User: A tyrosine sits on a strand in the site that an antibody Fv is designed to cover, on the Ig-like domain of human adhesion G protein-coupled receptor A3.

Target: PSFYMTPSHRQVVFEGDSLPFQCMASYIDQDMQVLWYQDGRIVETDESQGIFVEKNMIHNCSLIASALTISNIQAGSTGNWGCHVQTKRGNNTRTVDIV

Starting Fv: VH: QVQLVQSGAEVKKPGSSVKVSCKASGGAFQIIIISWVRQAPGQGLEYLGEVSLYTGKINYNKKFKGRVTITADKSTSTAYMELSSLRSEDTAVYYCAREALGKDGTDIPLAYWGQGTMVTVSS VL: DVVMTQSPLSLPVTLGQPASISCRSSQSLVDDDGDNLLNWFQQRPGQSPRRLIYKASNRDSGVPDRFSGSGSGTDFTLKISRVEAEDVGVYYCMQSYELPYTFGQGTKLEIK

How should I read the variants?

Model: Every structure and outcome here is a model's prediction, and none comes from an experiment. H: and L: mark the binder's heavy and light chains, each numbered sequentially. Unprefixed residues, like that tyrosine, Tyr37, are the target's. Each variant is made from and compared with the working design, the best so far, and its changes carry forward only if it comes out ahead.

User: What does H:Ser52→Ala do?

Model: It is predicted to impair binding. This CDR-H2 serine only grazes Gln86, yet with alanine the Fv cannot be placed reliably. So faint a contact does not explain the loss.

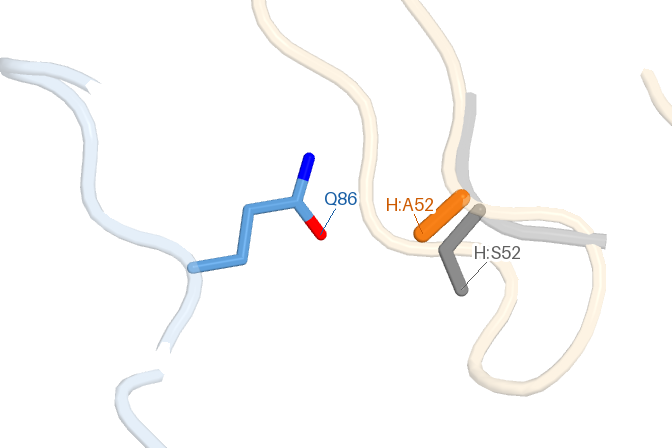
H:Ser52→Ala beside Gln86, with the old side chain gray, the new one orange and target residues blue. Each close-up shows one of several predicted models, with close polar atoms joined by dashes; the description keeps to bonds found in a majority of the models.

User: And H:Tyr54→Met/L:Leu99→Gln?

Model: Predicted affinity is about the same. Methionine rests against Ile42 as tyrosine does. In CDR-L3, glutamine gives up packing against Arg89 and Gly90, but keeps the Lys88 contact and the backbone hydrogen bond with Arg89.

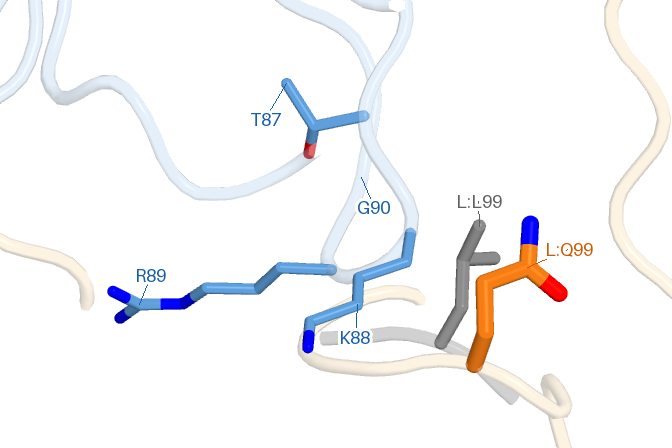
L:Leu99→Gln with Lys88, Arg89 and Gly90.

User: What about H:Thr55→Asn/H:Thr106→Trp?

Model: This variant is a far poorer predicted binder. H:Thr55 lies against Gln33 and H:Thr106 against Arg94, and replacing both leaves no dependable model of the complex. Tryptophan may be too bulky, but neither change is isolated.

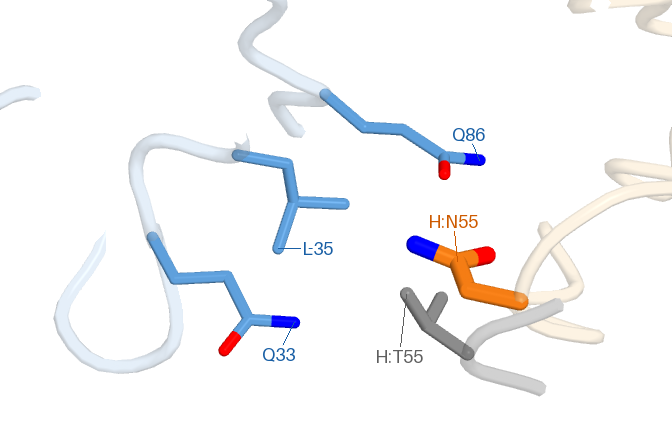
H:Thr55→Asn with Gln33, Leu35 and Gln86.

User: How does H:Gln30→Glu/L:Tyr97→Leu fare?

Model: It comes out roughly level in the prediction. In CDR-H1, glutamate preserves glutamine's hydrogen bonds to the Gly40 and Ile42 backbones and adds a salt bridge with Arg41. Leucine loses tyrosine's hydrogen bond to Arg89, so gain and loss may cancel.

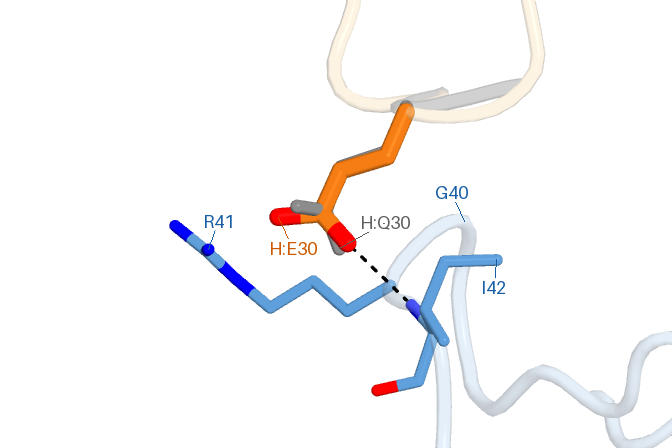
H:Gln30→Glu with Gly40, Arg41 and Ile42.

User: And H:Phe29→Met?

Model: It is predicted to improve binding, and joins the working design. Both side chains lie against Tyr37 and Gly40, while H:Lys57 loses contact with Thr87. The contacts don't explain the gain, though flexible methionine may fit this patch better than a rigid ring.

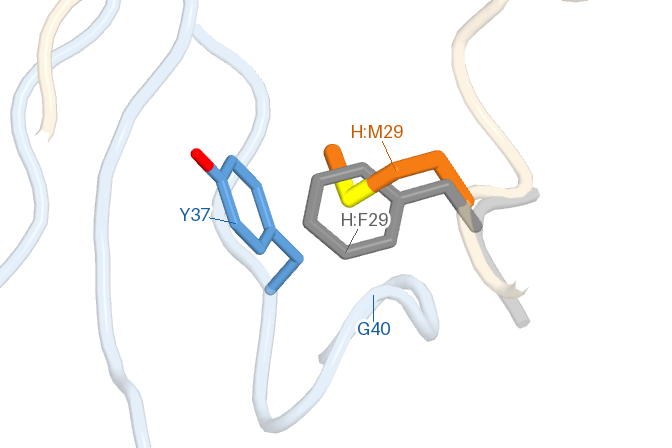
H:Phe29→Met with Tyr37 and Gly40.

User: What happens with H:Gln30→Ile?

Model: Predicted affinity decreases sharply. Isoleucine keeps the backbone bond with Gly40 and still touches Ile42, but loses the Arg41 contact and the hydrogen bond to Ile42's backbone. Since glutamate appears tolerated, this position probably suits a long polar side chain.

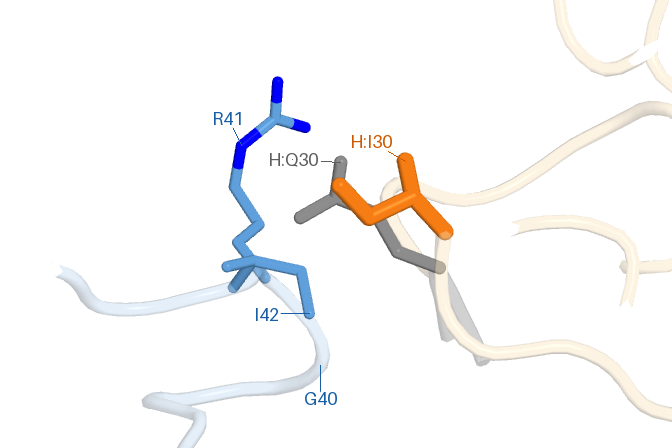
H:Gln30→Ile with Gly40, Arg41 and Ile42.

User: And H:Leu101→Ile/L:Glu98→Arg?

Model: The pair is predicted to weaken binding. In CDR-H3, leucine sits against Thr93 and Thr95, whereas isoleucine only brushes Tyr37 and Thr93. Arginine presses a positive charge against Arg89, which glutamate hardly reaches. Looser packing, repulsion or both could be responsible.

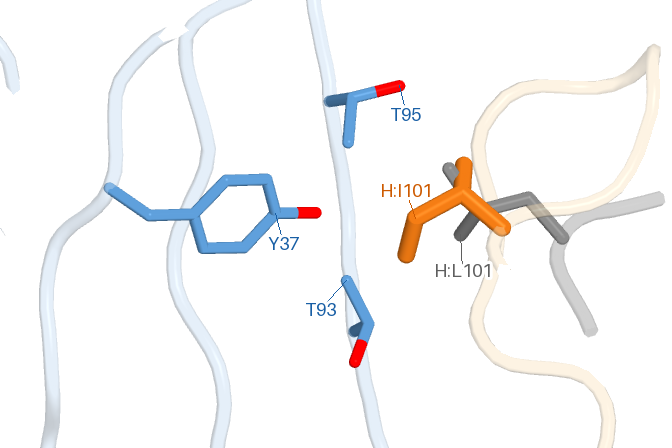
H:Leu101→Ile with Tyr37, Thr93 and Thr95.

User: What about H:Met29→Thr/H:Glu99→Leu?

Model: This is a better predicted binder and becomes the working design. Threonine keeps Gly40 but loses Tyr37. Leucine, in CDR-H3, meets Asn91, where glutamate has no steady target contact. Elsewhere, H:Tyr54 gains a hydrogen bond to Glu44 and H:Leu101 reaches Tyr37, while H:Gly105 loses its backbone bond with Thr95. Leucine plausibly helps, but the changes come together.

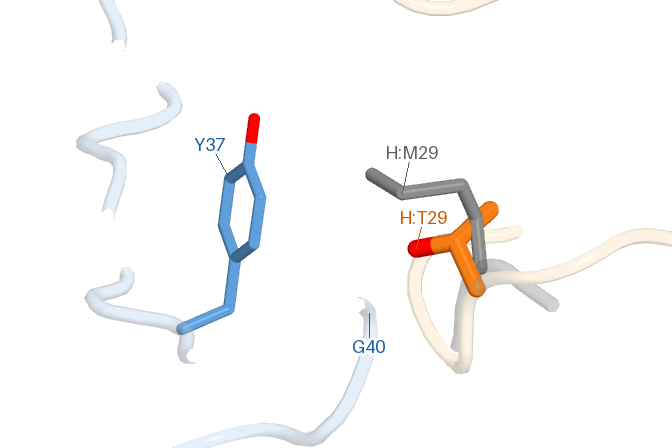
H:Met29→Thr with Tyr37 and Gly40.

User: How does H:Thr29→Met/H:Ala100→Glu do?

Model: Predicted affinity increases, so both changes carry forward. Methionine spans Tyr37 and Gly40, where the shorter threonine reaches only Gly40. Neither alanine nor glutamate at H:100 contacts the target steadily. The restored packing may explain the gain, though glutamate could act indirectly.

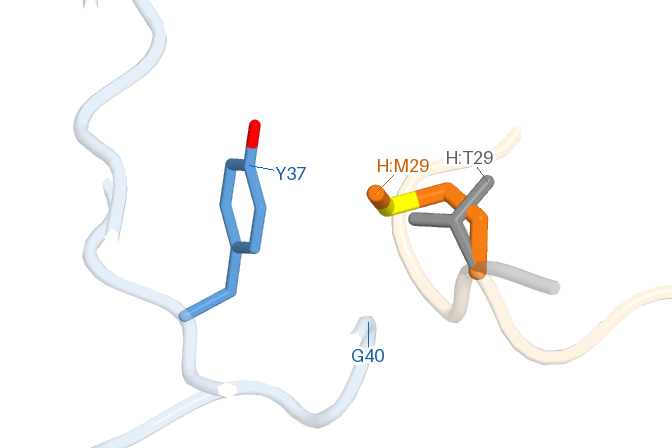
H:Thr29→Met with Tyr37 and Gly40.

User: And H:Lys103→Met/H:Asp107→Thr?

Model: Predicted binding is essentially unchanged. Like lysine, methionine bonds to Thr95 through its backbone, and it also reaches Asn80. Threonine still touches Asn91 but drops aspartate's hydrogen bonds to His84, Asn91, Asn92 and Thr93. New backbone bonds, from H:Gly105 to Thr95 and L:Leu99 to Arg89, may compensate.

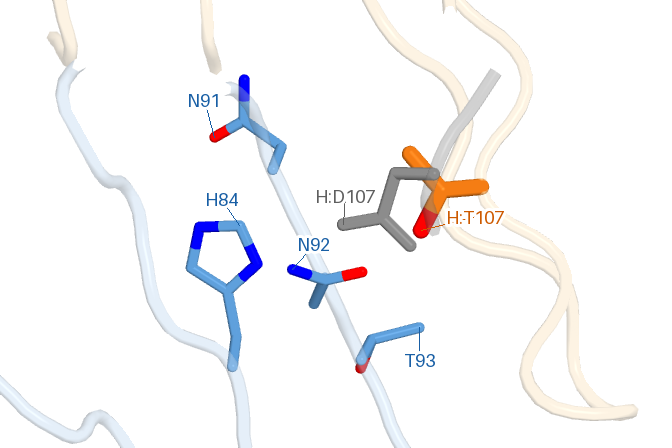
H:Asp107→Thr with His84, Asn91, Asn92 and Thr93.

User: What does H:Leu99→Val do?

Model: It comes out far behind in the prediction. Leucine reaches Asn91, while valine makes no lasting target contact. H:Met29 and H:Ile31 also lose Tyr37, and H:Ile33 trades Gln86 for Asn91. With glutamate also missing Asn91, the position seems to need both reach and nonpolar character.

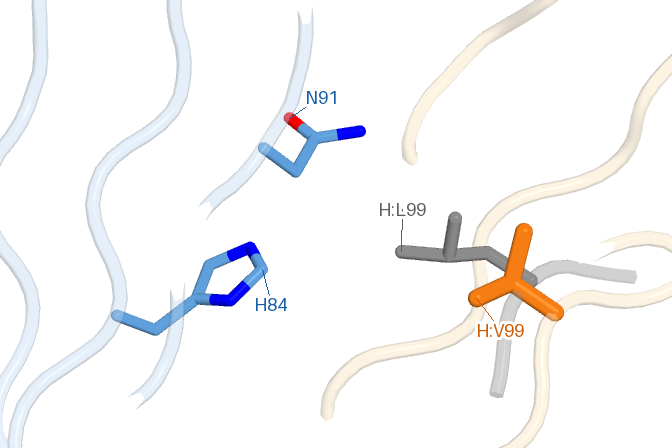
H:Leu99→Val with His84 and Asn91.

User: And H:Gln30→Asp/H:Thr55→His?

Model: Together they are predicted to impair binding. Aspartate retains glutamine's contacts and adds a salt bridge with Arg41, while histidine keeps threonine's contact with Leu35 but not Gln33. Elsewhere, H:Asp104 loses its salt bridge with Arg94. Either change could be at fault.

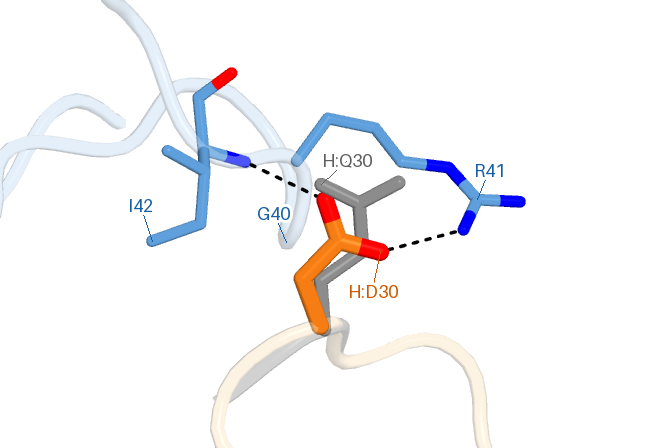
H:Gln30→Asp with Gly40, Arg41 and Ile42.

User: What about H:Lys57→His/H:Gly105→Glu?

Model: Predicted affinity decreases greatly. In the working design, the CDR-H2 lysine forms salt bridges with Asp29 and Asp31, and the glycine pairs backbone to backbone with Thr93. The variant has no trustworthy modelled position, so lost charge pairing and crowding at the strand are only possibilities.

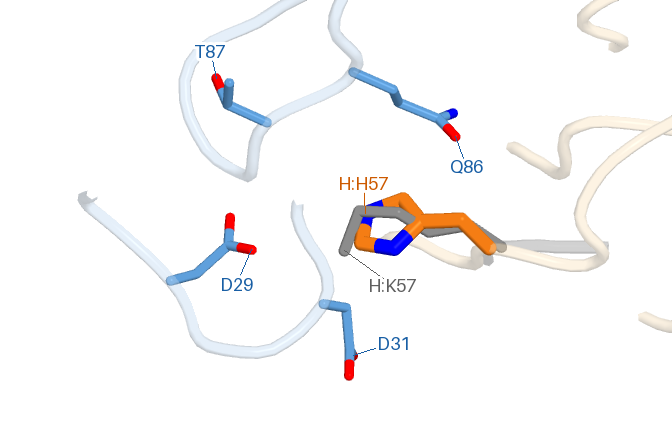
H:Lys57→His with the target's Asp29, Asp31, Gln86 and Thr87.

User: How about H:Thr106→Val?

Model: It is a comparable predicted binder. Valine keeps the backbone hydrogen bond to Asn92 and loses the one from threonine's hydroxyl, suggesting that the hydroxyl adds little.

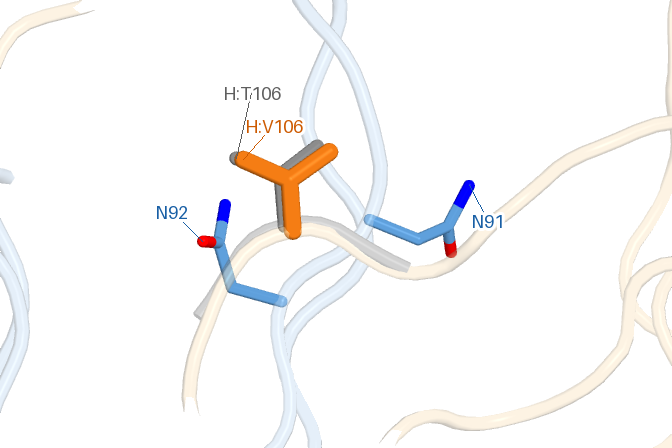
H:Thr106→Val with Asn91 and Asn92.

User: And L:Ser96→Thr/L:Tyr97→Trp?

Model: Predicted affinity holds about steady. Neither residue at L:96 engages the target consistently, and tryptophan loses only tyrosine's glancing contact with Arg89. Contacts shift elsewhere, with little apparent net effect.

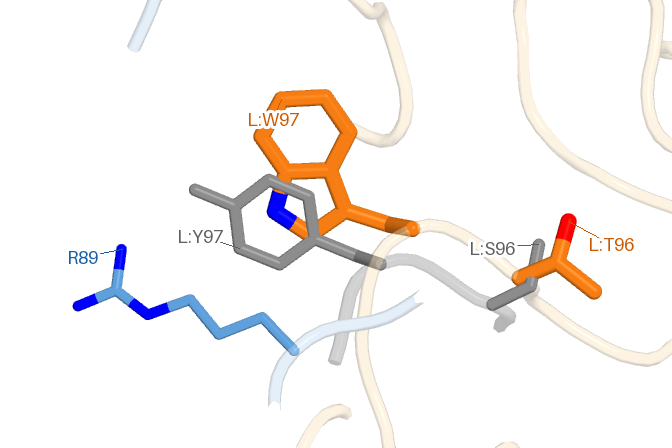
L:Ser96→Thr/L:Tyr97→Trp with Arg89.

User: What happens with H:Lys57→Tyr/H:Asp107→Pro?

Model: It is predicted to weaken binding severely. No reliable complex emerges, so the reasons are inferred: tyrosine lacks lysine's charge for Asp29 and Asp31, and proline has neither aspartate's carboxylate nor a backbone NH for the hydrogen-bond network around Asn91 and Thr93. Their effects cannot be separated.

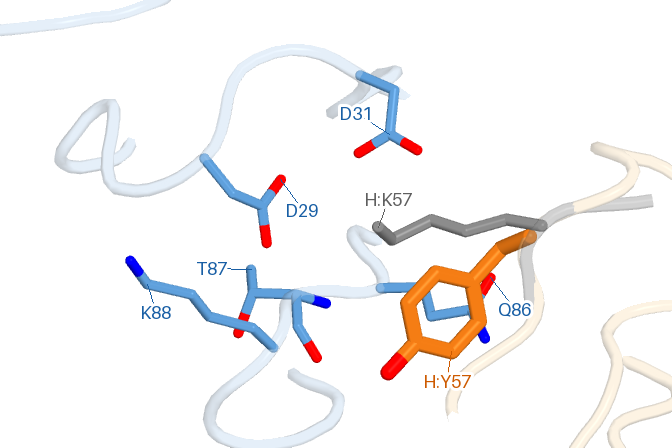
H:Lys57→Tyr laid onto the working design's pose, with the target's Asp29, Asp31, Gln86 and Thr87.

User: Which design ranks highest overall?

Model: The one carrying H:Phe29→Met/H:Glu99→Leu/H:Ala100→Glu, a far better predicted binder than the start, with a confidently modelled interface.

Its sequence: VH: QVQLVQSGAEVKKPGSSVKVSCKASGGAMQIIIISWVRQAPGQGLEYLGEVSLYTGKINYNKKFKGRVTITADKSTSTAYMELSSLRSEDTAVYYCARLELGKDGTDIPLAYWGQGTMVTVSS VL: DVVMTQSPLSLPVTLGQPASISCRSSQSLVDDDGDNLLNWFQQRPGQSPRRLIYKASNRDSGVPDRFSGSGSGTDFTLKISRVEAEDVGVYYCMQSYELPYTFGQGTKLEIK

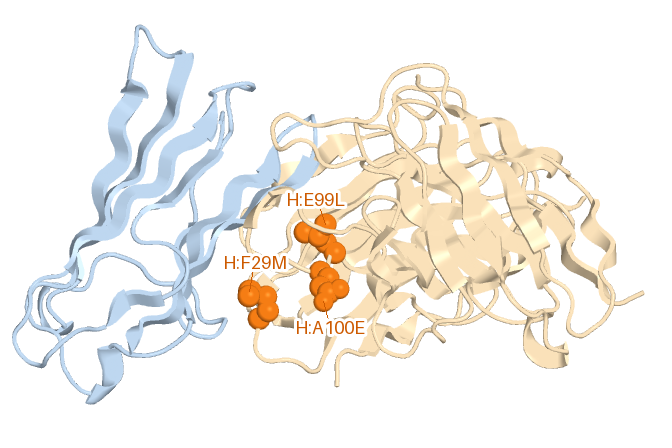
The whole final complex, target pale blue and binder pale orange, with side chains that differ from the start as orange spheres.

User: What does this target want from a binder?

Model: The predictions favor an interface carried by the heavy chain. Nonpolar side chains cover the strands: H:Met29, H:Ile31 and H:Leu101 around Tyr37, and H:Leu99 against Asn91. A long polar residue at H:30 suits the loop from Gly40 to Ile42. Charges are complementary, with H:Lys57 facing Asp29 and Asp31, and H:Asp104 and L:Asp33 facing Arg94. CDR-H3 runs along Asn91 to Thr95, bonding largely through its backbone, which may explain why H:103, H:106 and H:107 accept some changes.

The predictions argue against alanine at H:52, isoleucine at H:30 and valine at H:99. Paired changes also warn, less certainly, against replacing H:Lys57, putting positive charge beside Arg89, or introducing bulk or proline at H:105 to H:107.